Q: The target is a bacterial DUF1330 domain-containing protein: MSAYAVALIRETRFDPEIKQYLEGIDATLAPFSGKYLVHGGPYVPLEGAWAGDMVVIEFPSMEHAQGWYDSAAYKAIRPFRTRNTEGDVLLVQGVPEGHKGADILG

The starting design is a 91-residue minibinder: GFTKKDRKLFNFLYKIMSKNRDKFDKIPIEGSGLRFYIMDIFLDLVLDEEKGKKLLKELKKKPEAFELFKELIKEAKENGFDVSFVEKYIQ

A model of the two together, with the target as the first chain:
């Protein structure tokens, strides 16, 4: 059951480290079968005041997603992002195939 | 390489584009978003000039994108930033 790394970046300070991060991240994802679903838009704002950048990366499982985030390879490049951005990053469990909106209810 | 002045300029440029993202996001270029394409031009002109020039050459092929690029440079210059590193390539 898929899991996702979601980043909601409110601000980016564009340092060469951001370029280094972007050029290096694919290699860290590959061993964990991570793949981009959303990377920086484009966006169509509908409600609210969204002005940030969004990243969504899909993994085959929460175990793969957590393994990636905790990996030595990702830890080595993570500061290039964290030093130069303000935002929230989380791992979130996906739903099973066939999930319906009312399934969240008891 | 990359100096404190470059960092201040690049932060200024990215903030302007983020405030005006609708203008930039509606112009596709080379399979990426125009805002990040423009930032890569600026970064590469400082870090890898030949690569930056190549990206800029491709940007020039899209008149709408190039006009926005020139407007960014003009606004940065009006705000006291040294933009000579890029002005020499846009004539």
């Amino acid at each position: 059951m898929s899991a996702y790394a979601v980043a909601l970046i409110r601000e980016t300070r564009f340092d060469p480290e951001i370029k280094q991060y972007l050029e290096g991240i694919d290699a860290t994802l590959a061993p964990f079968s991570g793949k981009y679903l959303v990377h920086g838009g484009p966006y169509v704002p509908l409600e609210g005041a969204w002005a940030g950048d969004m990243v969504v990366i899909e993994f085959p499982s929460m175990e793969h997603a957590q393994g990636w985030y905790d990996s030595a390879a990702y830890k080595a490049i993570r500061p290039f992002r964290t030093r130069n951005t303000e935002g929230d990053v989380l791992l979130v469990q996906g739903v099973p195939e066939g999930h319906k909106g009312a399934d969240i209810l008891g | 390489g990359f100096t404190k002045k470059d960092r201040k300029l690049f932060n200024f440029l990215y903030k302007i584009m983020s405030k005006n993202r609708d203008k930039f996001d509606k112009i596709p270029i080379e399979g990426s978003g125009l805002r990040f394409y423009i930032m890569d031009i600026f970064l590469d002109l400082v870090l890898d000039e030949e690569k930056g020039k190549k990206l800029l050459k491709e940007l020039k092929k899209k008149p709408e994108a190039f006009e926005l690029f020139k407007e960014l440079i003009k606004e940065a210059k009006e705000n006291g930033f040294d933009v000579s590193f890029v002005e020499k390539y846009i004539q």

How does it sit on the target?

A: All structures and binding outcomes here are computed rather than measured. The binder mainly uses its first two helices. They cover target Phe14 and Pro16, form salt bridges with target Asp15, Lys19 and Asp53, and reach the target loops around Pro42 and Ala51.

Q: In binder helix 1, Arg21 contacts target Tyr43, Ala51, Gly52 and Asp53, while Asp22 has no steady partner. Should I worry that R21K+D22L might wreck binding?

A: Yes, binding is predicted to worsen. No reliable pose emerges, so contacts cannot explain the loss.

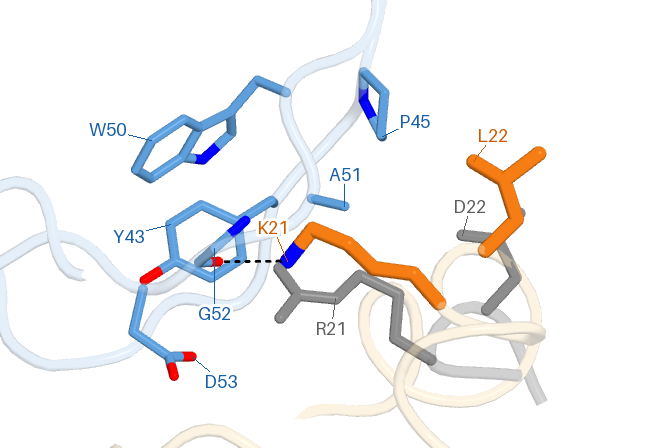
R21K+D22L near target Ala51 and Asp53, with old side chains gray, new ones orange and target residues blue. Dashes in these pictures mark polar contacts in a single prediction; some don't hold up in repeat predictions, and the text doesn't count them.

Q: Does R21S+F36G+M39E sacrifice predicted binding strength? Besides binder Arg21, it replaces two helix 2 residues resting on target Phe14.

A: Yes, a great deal is predicted to go. The pose is uncertain, but glycine and charged glutamate are plausibly poor covers for an aromatic ring.

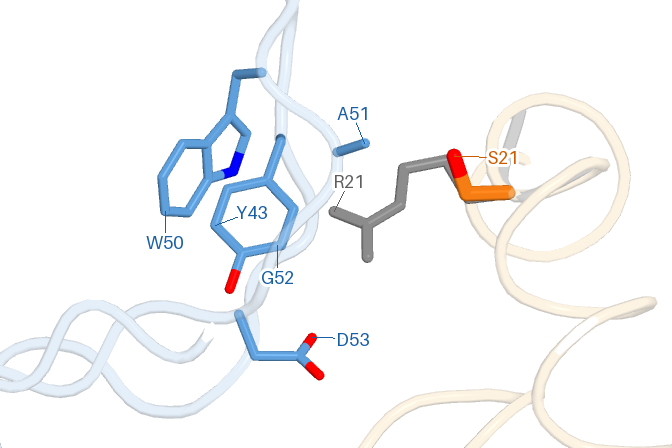
R21S, laid onto the earlier design's pose, near target Tyr43, Ala51 and Asp53.

Q: In the binder's loops, Phe2 lies against target Asp15 and Pro16, and Pro28 has no steady contact. True or false: F2Y+P28K would outperform the starting design.

A: False, they are predicted to roughly tie. Binder Tyr2 adds a hydrogen bond to target Phe14's backbone, and binder Lys28 grazes target Pro42, with no evident benefit.

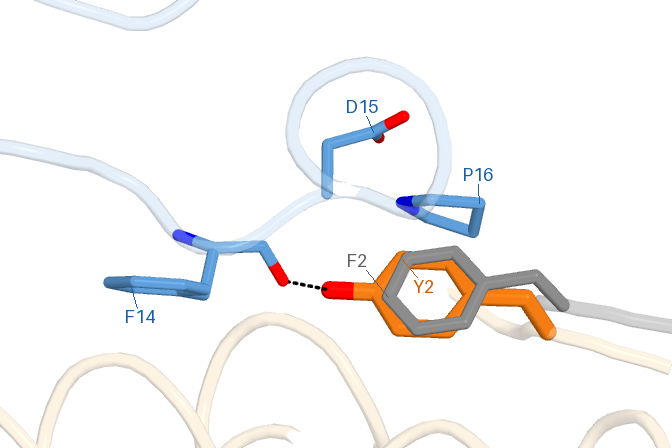
F2Y beside target Phe14, Asp15 and Pro16.

Q: In binder helix 2, Arg35 pairs with target Asp53, Phe36 touches target Phe14, and Leu43 meets target Phe14, Pro16 and Lys19. Should R35Q+F36L+L43Y worry me?

A: Yes, predicted binding is far worse, with no dependable pose. Losing arginine's charge or enlarging the leucine could contribute.

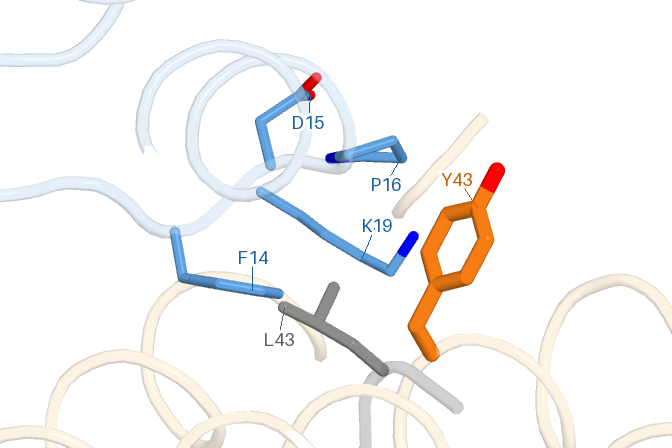
L43Y near target Phe14, Pro16 and Lys19.

Q: Binder Arg7 forms a salt bridge with target Asp15, and binder Lys51 sits near the similarly charged target Lys19. Does R7N+K51N cost predicted strength?

A: No, modelled strength is about preserved. Binder Asn7 only brushes target Asp15, and binder Asn51 has no steady contact. Losing an attraction and a repulsion together may balance out.

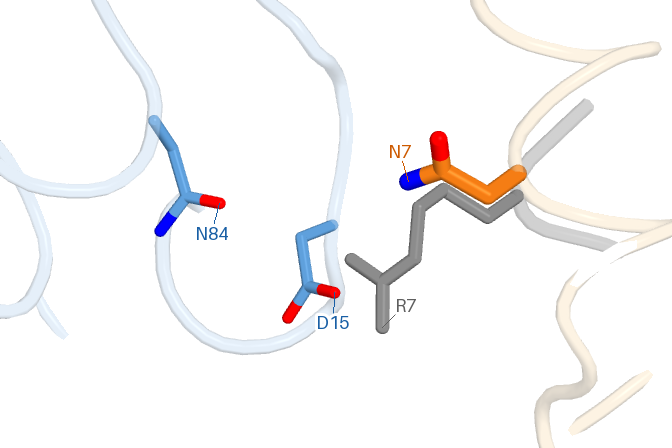
R7N near target Asp15 and Asn84.

Q: Binder Lys26 and Pro28 lack steady contacts, while Phe36 touches target Phe14. True or false: K26F+P28R+F36W would beat the starting design.

A: True, it is predicted to bind better and becomes the current lead. Binder Phe26 rests on target Pro42, Arg28 skims that same target loop, and Trp36 reaches target Phe14, Ile18 and Leu22. Burying more nonpolar surface may help, though no substitution is isolated.

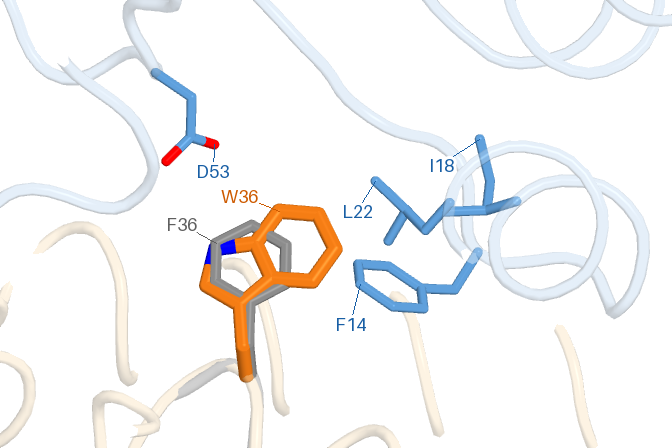
F36W among target Phe14, Ile18, Leu22 and Asp53.

Q: Binder Arg21 and Arg35 both pair with target Asp53, and binder Arg28 skims target Gly40 to Pro42. I'm worried R21E+R28V+R35H might wreck binding. Should I be?

A: Yes, binding is expected to fall sharply. No trustworthy pose emerges, but replacing both arginines beside target Asp53, one with an acid, plausibly turns attraction into repulsion.

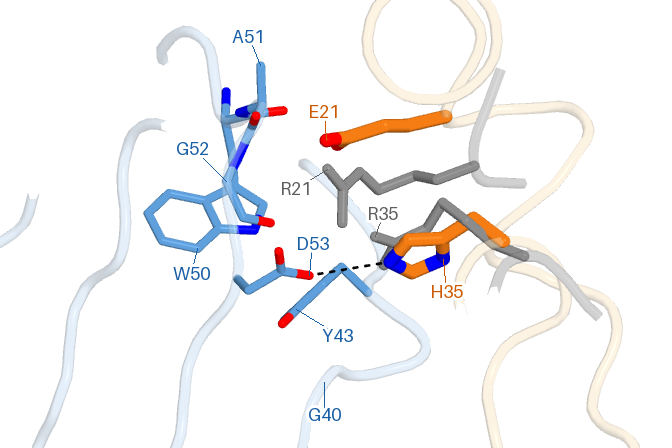
R21E+R35H near target Gly40, Ala51 and Asp53.

Q: Does R28I+W36F sacrifice predicted strength? It replaces the lightly touching binder Arg28 and the tryptophan spanning target Phe14, Ile18 and Leu22.

A: No, computed strength is about the same, and the current lead stays. Binder Ile28 has no steady partner, and Phe36 touches target Phe14 and Gly40. Tryptophan looks dispensable, which hints that binder Phe26 contributes to the earlier gain.

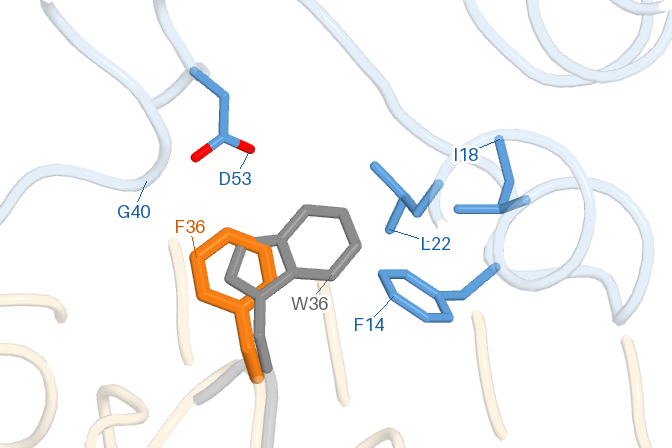
W36F near target Phe14, Ile18, Leu22 and Gly40.

Q: Binder Phe2 touches target Asp15 and Pro16, Arg21 pairs with target Asp53, and Asp25 meets target Pro42. True or false: F2Y+R21K+D25E would outperform the current lead.

A: False, it is predicted to underperform. Binder Tyr2 again bonds to the target backbone, and Glu25 stays on target Pro42. Binder Lys21 bonds to the backbone of target Ala51 and Gly52 but lacks the salt bridge. Both designs with this lysine do worse, though neither isolates it.

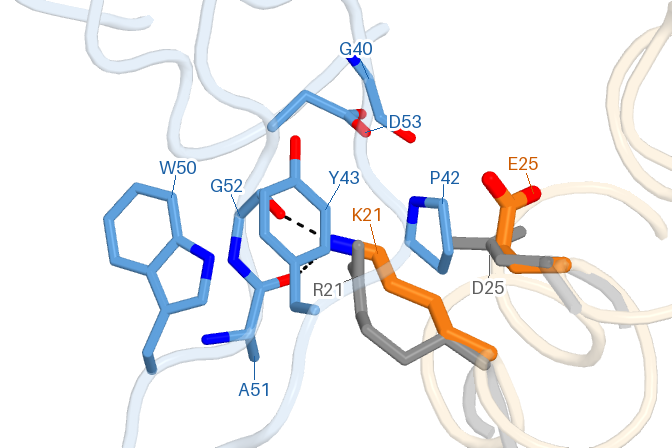
R21K+D25E near target Pro42, Tyr43, Ala51 and Asp53.

Q: Binder Phe2 and Leu47 both lean on target Pro16. Does F2L+L47F give up predicted strength?

A: Yes, modelled binding weakens. Both new side chains keep the same partners, so the contacts don't explain it. Shape may matter here as well as hydrophobicity.

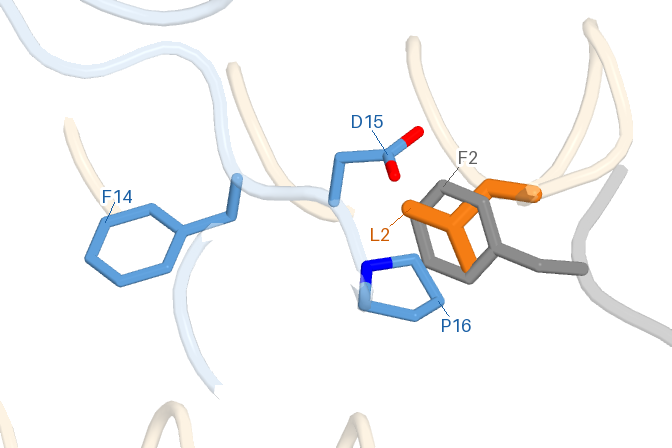
F2L beside target Asp15 and Pro16.

Q: Binder Phe2 covers target Pro16, Asn11 touches target Arg13 and bonds to target Phe14's backbone, and Asp40 pairs with target Lys19. Is F2Q+N11Y+D40Y cause for worry?

A: Yes, predicted binding is much worse. Binder Gln2 bonds to target Phe14's backbone, binder Tyr11 and Lys15 engage target Glu11, and binder Tyr40 lies on target Lys19 and Leu22. These apparently cannot replace the original packing, hydrogen bond and salt bridge.

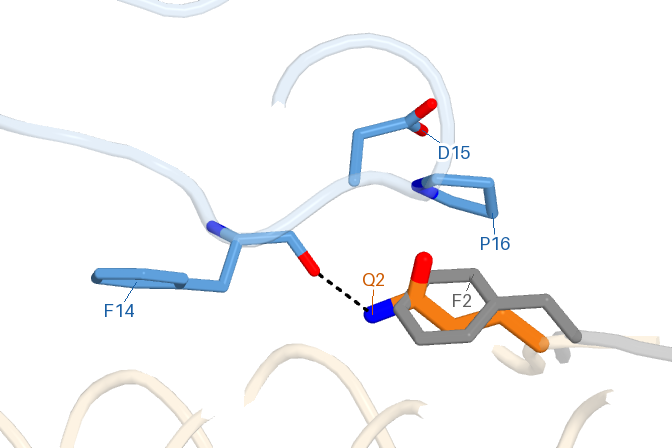
F2Q near target Phe14, Asp15 and Pro16.

Q: In binder helix 1, Asp6 has no steady contact, while Arg21 holds target Ala51, Gly52 and Asp53. True or false: D6H+R21Q would beat the current lead.

A: True, it is predicted to do better, and both substitutions carry forward. Binder His6 has no steady contact either. Binder Gln21 rests on target Ala51 and bonds to target Gly52's backbone. That salt bridge therefore seems optional, perhaps because a neutral amide suits the loop while binder Arg35 still pairs with target Asp53.

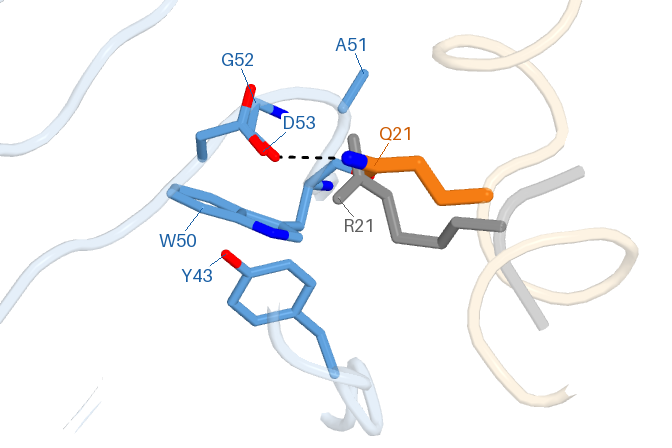
R21Q beside target Ala51, Gly52 and Asp53.

Q: Should I worry about F2Q+N11S+Q21Y? It changes the binder's contacts with target Pro16, Phe14 and Ala51, respectively.

A: Yes, a large loss is predicted. Binder Tyr21 keeps its backbone bond and adds target Tyr43 and Pro45, but binder Phe26 loses target Tyr43. Binder Gln2 has no steady partner, and Ser11 only grazes target Glu11. A looser hold around target Phe14 may be responsible.

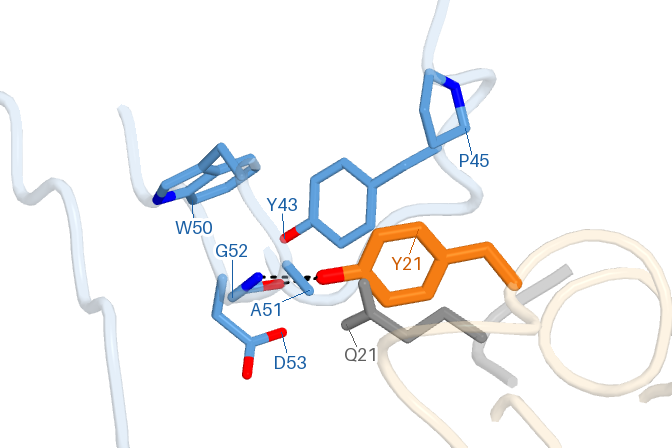
Q21Y near target Tyr43, Pro45 and Ala51.

Q: Binder Arg7 pairs with target Asp15, and Arg28 skims the target's Gly40 loop. Does R7H+R28L sacrifice predicted strength?

A: Yes, computed strength drops. Binder His7 touches and hydrogen-bonds to target Asp15, while binder Leu28 makes no steady contact. The lost salt bridge may matter, although R7N+K51N tolerates its loss with a repulsion also removed.

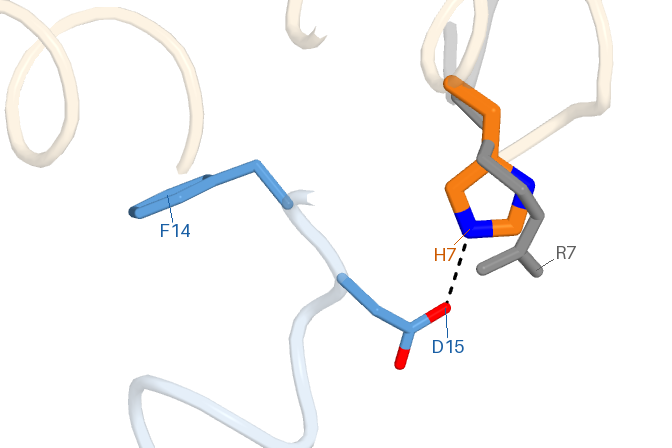
R7H beside target Phe14 and Asp15.

Q: In the current lead's helix 2, Leu43 touches target Phe14 and Leu47 touches target Pro16. True or false: L43Y+L47F would come out ahead.

A: False, it is predicted to fall far behind. Binder Tyr43 meets target Phe14, Pro16 and Lys19, and Phe47 stays on target Pro16. Among shifts elsewhere, binder Tyr14 loses target Phe14 and binder Trp36 loses target Asp53, suggesting that the larger rings disturb how the helices sit.

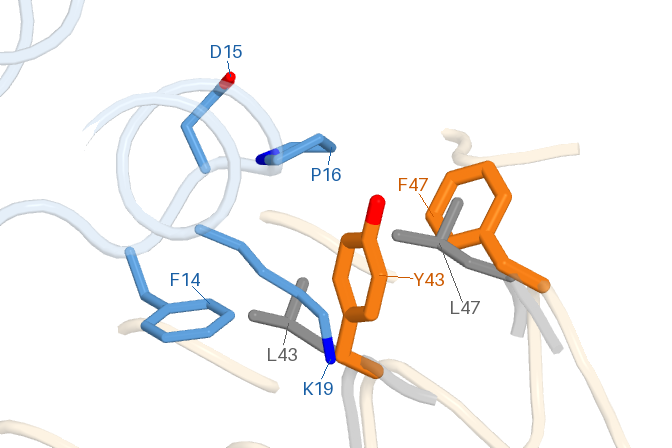
L43Y+L47F near target Phe14, Pro16 and Lys19.

Q: In binder helix 1, Phe10 grazes target Phe14 and Met17 has no steady contact. Binder Tyr14 touches target Thr12 and Phe14 and hydrogen-bonds to target Asp53. Might F10L+Y14M+M17A wreck binding?

A: No, it is predicted to enhance it, and this becomes the current lead. Binder Leu10, Met14 and Asn11 all settle against target Phe14, while binder Ala17 has no steady partner. Binder Arg28 gains a bond to target Gly40's backbone, and Phe2 leaves target Asp15. Slimmer, flexible side chains may fit the target's ring better, though the credit cannot be divided.

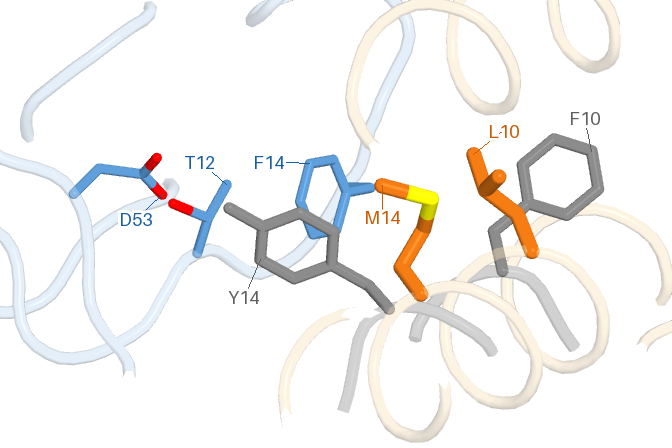
F10L+Y14M near target Thr12, Phe14 and Asp53.

Q: Binder Phe2 touches target Pro16, Ser18 brushes target Ala51, and Arg35 pairs with target Asp53. Does F2V+S18L+R35Y cost predicted strength?

A: Yes, the modelled loss is large. Binder Val2 keeps target Pro16, and binder Leu18 makes only glancing contacts. Binder Tyr35 touches target Phe14 and hydrogen-bonds to target Asp53, while binder Asn11 loses its hold on target Phe14. That loss and the missing salt bridge are both plausible causes.

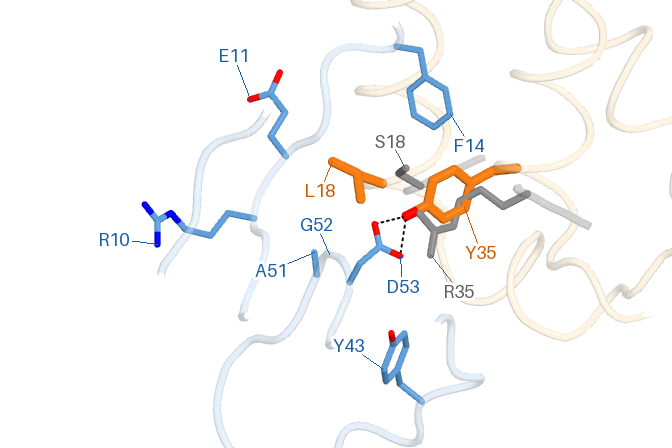
S18L+R35Y near target Glu11, Phe14, Ala51 and Asp53.

Q: Binder Asp40 pairs with target Lys19, and Leu47 covers target Pro16. True or false: D40E+L47A would outperform the current lead.

A: False, it is expected to underperform. Binder Glu40 keeps the salt bridge, but Ala47 no longer reaches target Pro16, making lost packing the likelier cause.

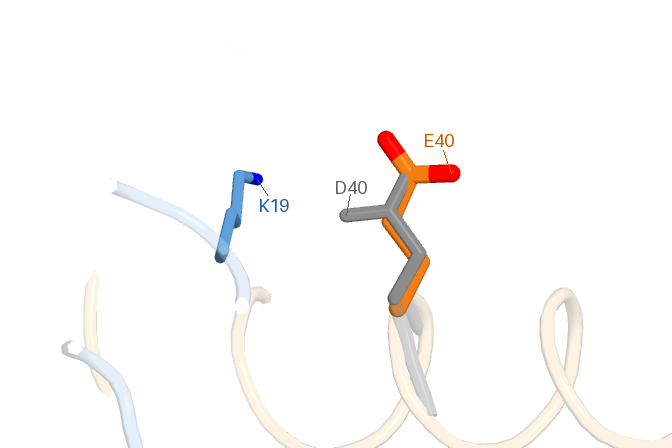
D40E beside target Lys19.

Q: Binder Leu10 rests on target Phe14, Leu47 on target Pro16, and Lys51 lies near target Lys19. Should L10Y+L47G+K51D worry me?

A: Yes, binding is predicted to worsen greatly. Binder Tyr10 hardly reaches target Phe14, and binder Gly47 and Asp51 have no steady contacts. Thinner nonpolar packing probably outweighs any relief from repulsion, and glycine may also loosen helix 2.

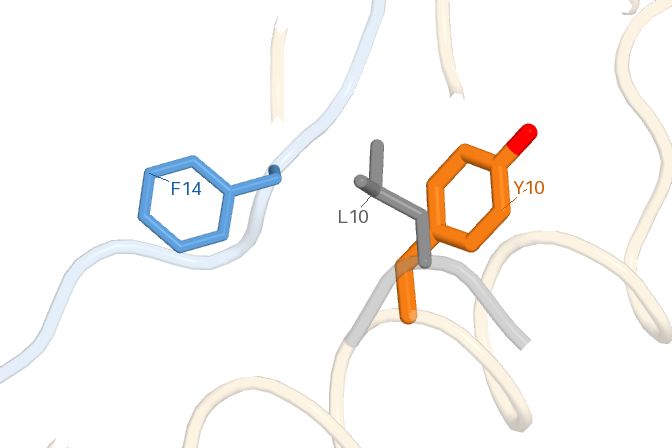
L10Y beside target Phe14.

Q: Which design comes out best overall?

A: The one combining K26F+P28R+F36W, D6H+R21Q and F10L+Y14M+M17A: GFTKKHRKLLNFLMKIASKNQDKFDFIRIEGSGLRWYIMDIFLDLVLDEEKGKKLLKELKKKPEAFELFKELIKEAKENGFDVSFVEKYIQ

It is predicted to bind far better than the starting design, with a confidently modelled interface.

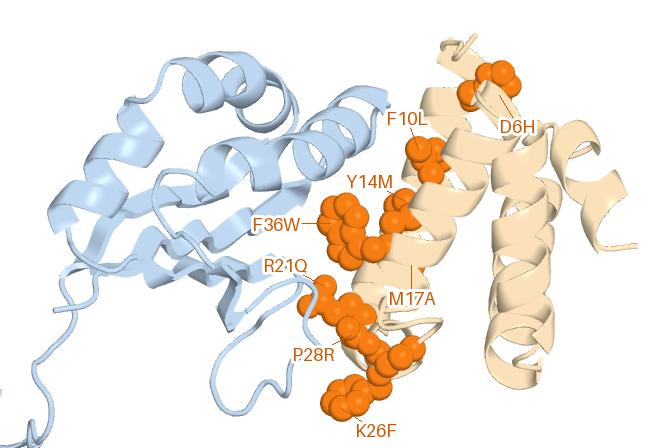
The whole final complex, with the target pale blue, the binder pale orange and side chains that differ from the start as orange spheres.

Q: What does this target want from a binder?

A: The predictions favor a close nonpolar fit around target Phe14, supplied by binder Leu10, Met14, Met39 and an aromatic residue at 36. Binder Phe2, Leu43 and Leu47 cover target Pro16, and binder Phe26 lies across target Pro42, Tyr43 and Val44.

Around that core they favor complementary charges: binder Arg35 for target Asp53, binder Asp40 and Asp44 for target Lys19, and, less clearly, binder Arg7 for target Asp15. The amides of binder Asn11 and Gln21 suit the target backbone at Phe14 and at Ala51 and Gly52, respectively.

They disfavor designs that replace binder Arg35 or Asn11, put tyrosine at 43, enlarge or shrink Leu47, or remove the ring at position 2. Because these substitutions all come in combinations, each preference is an inference.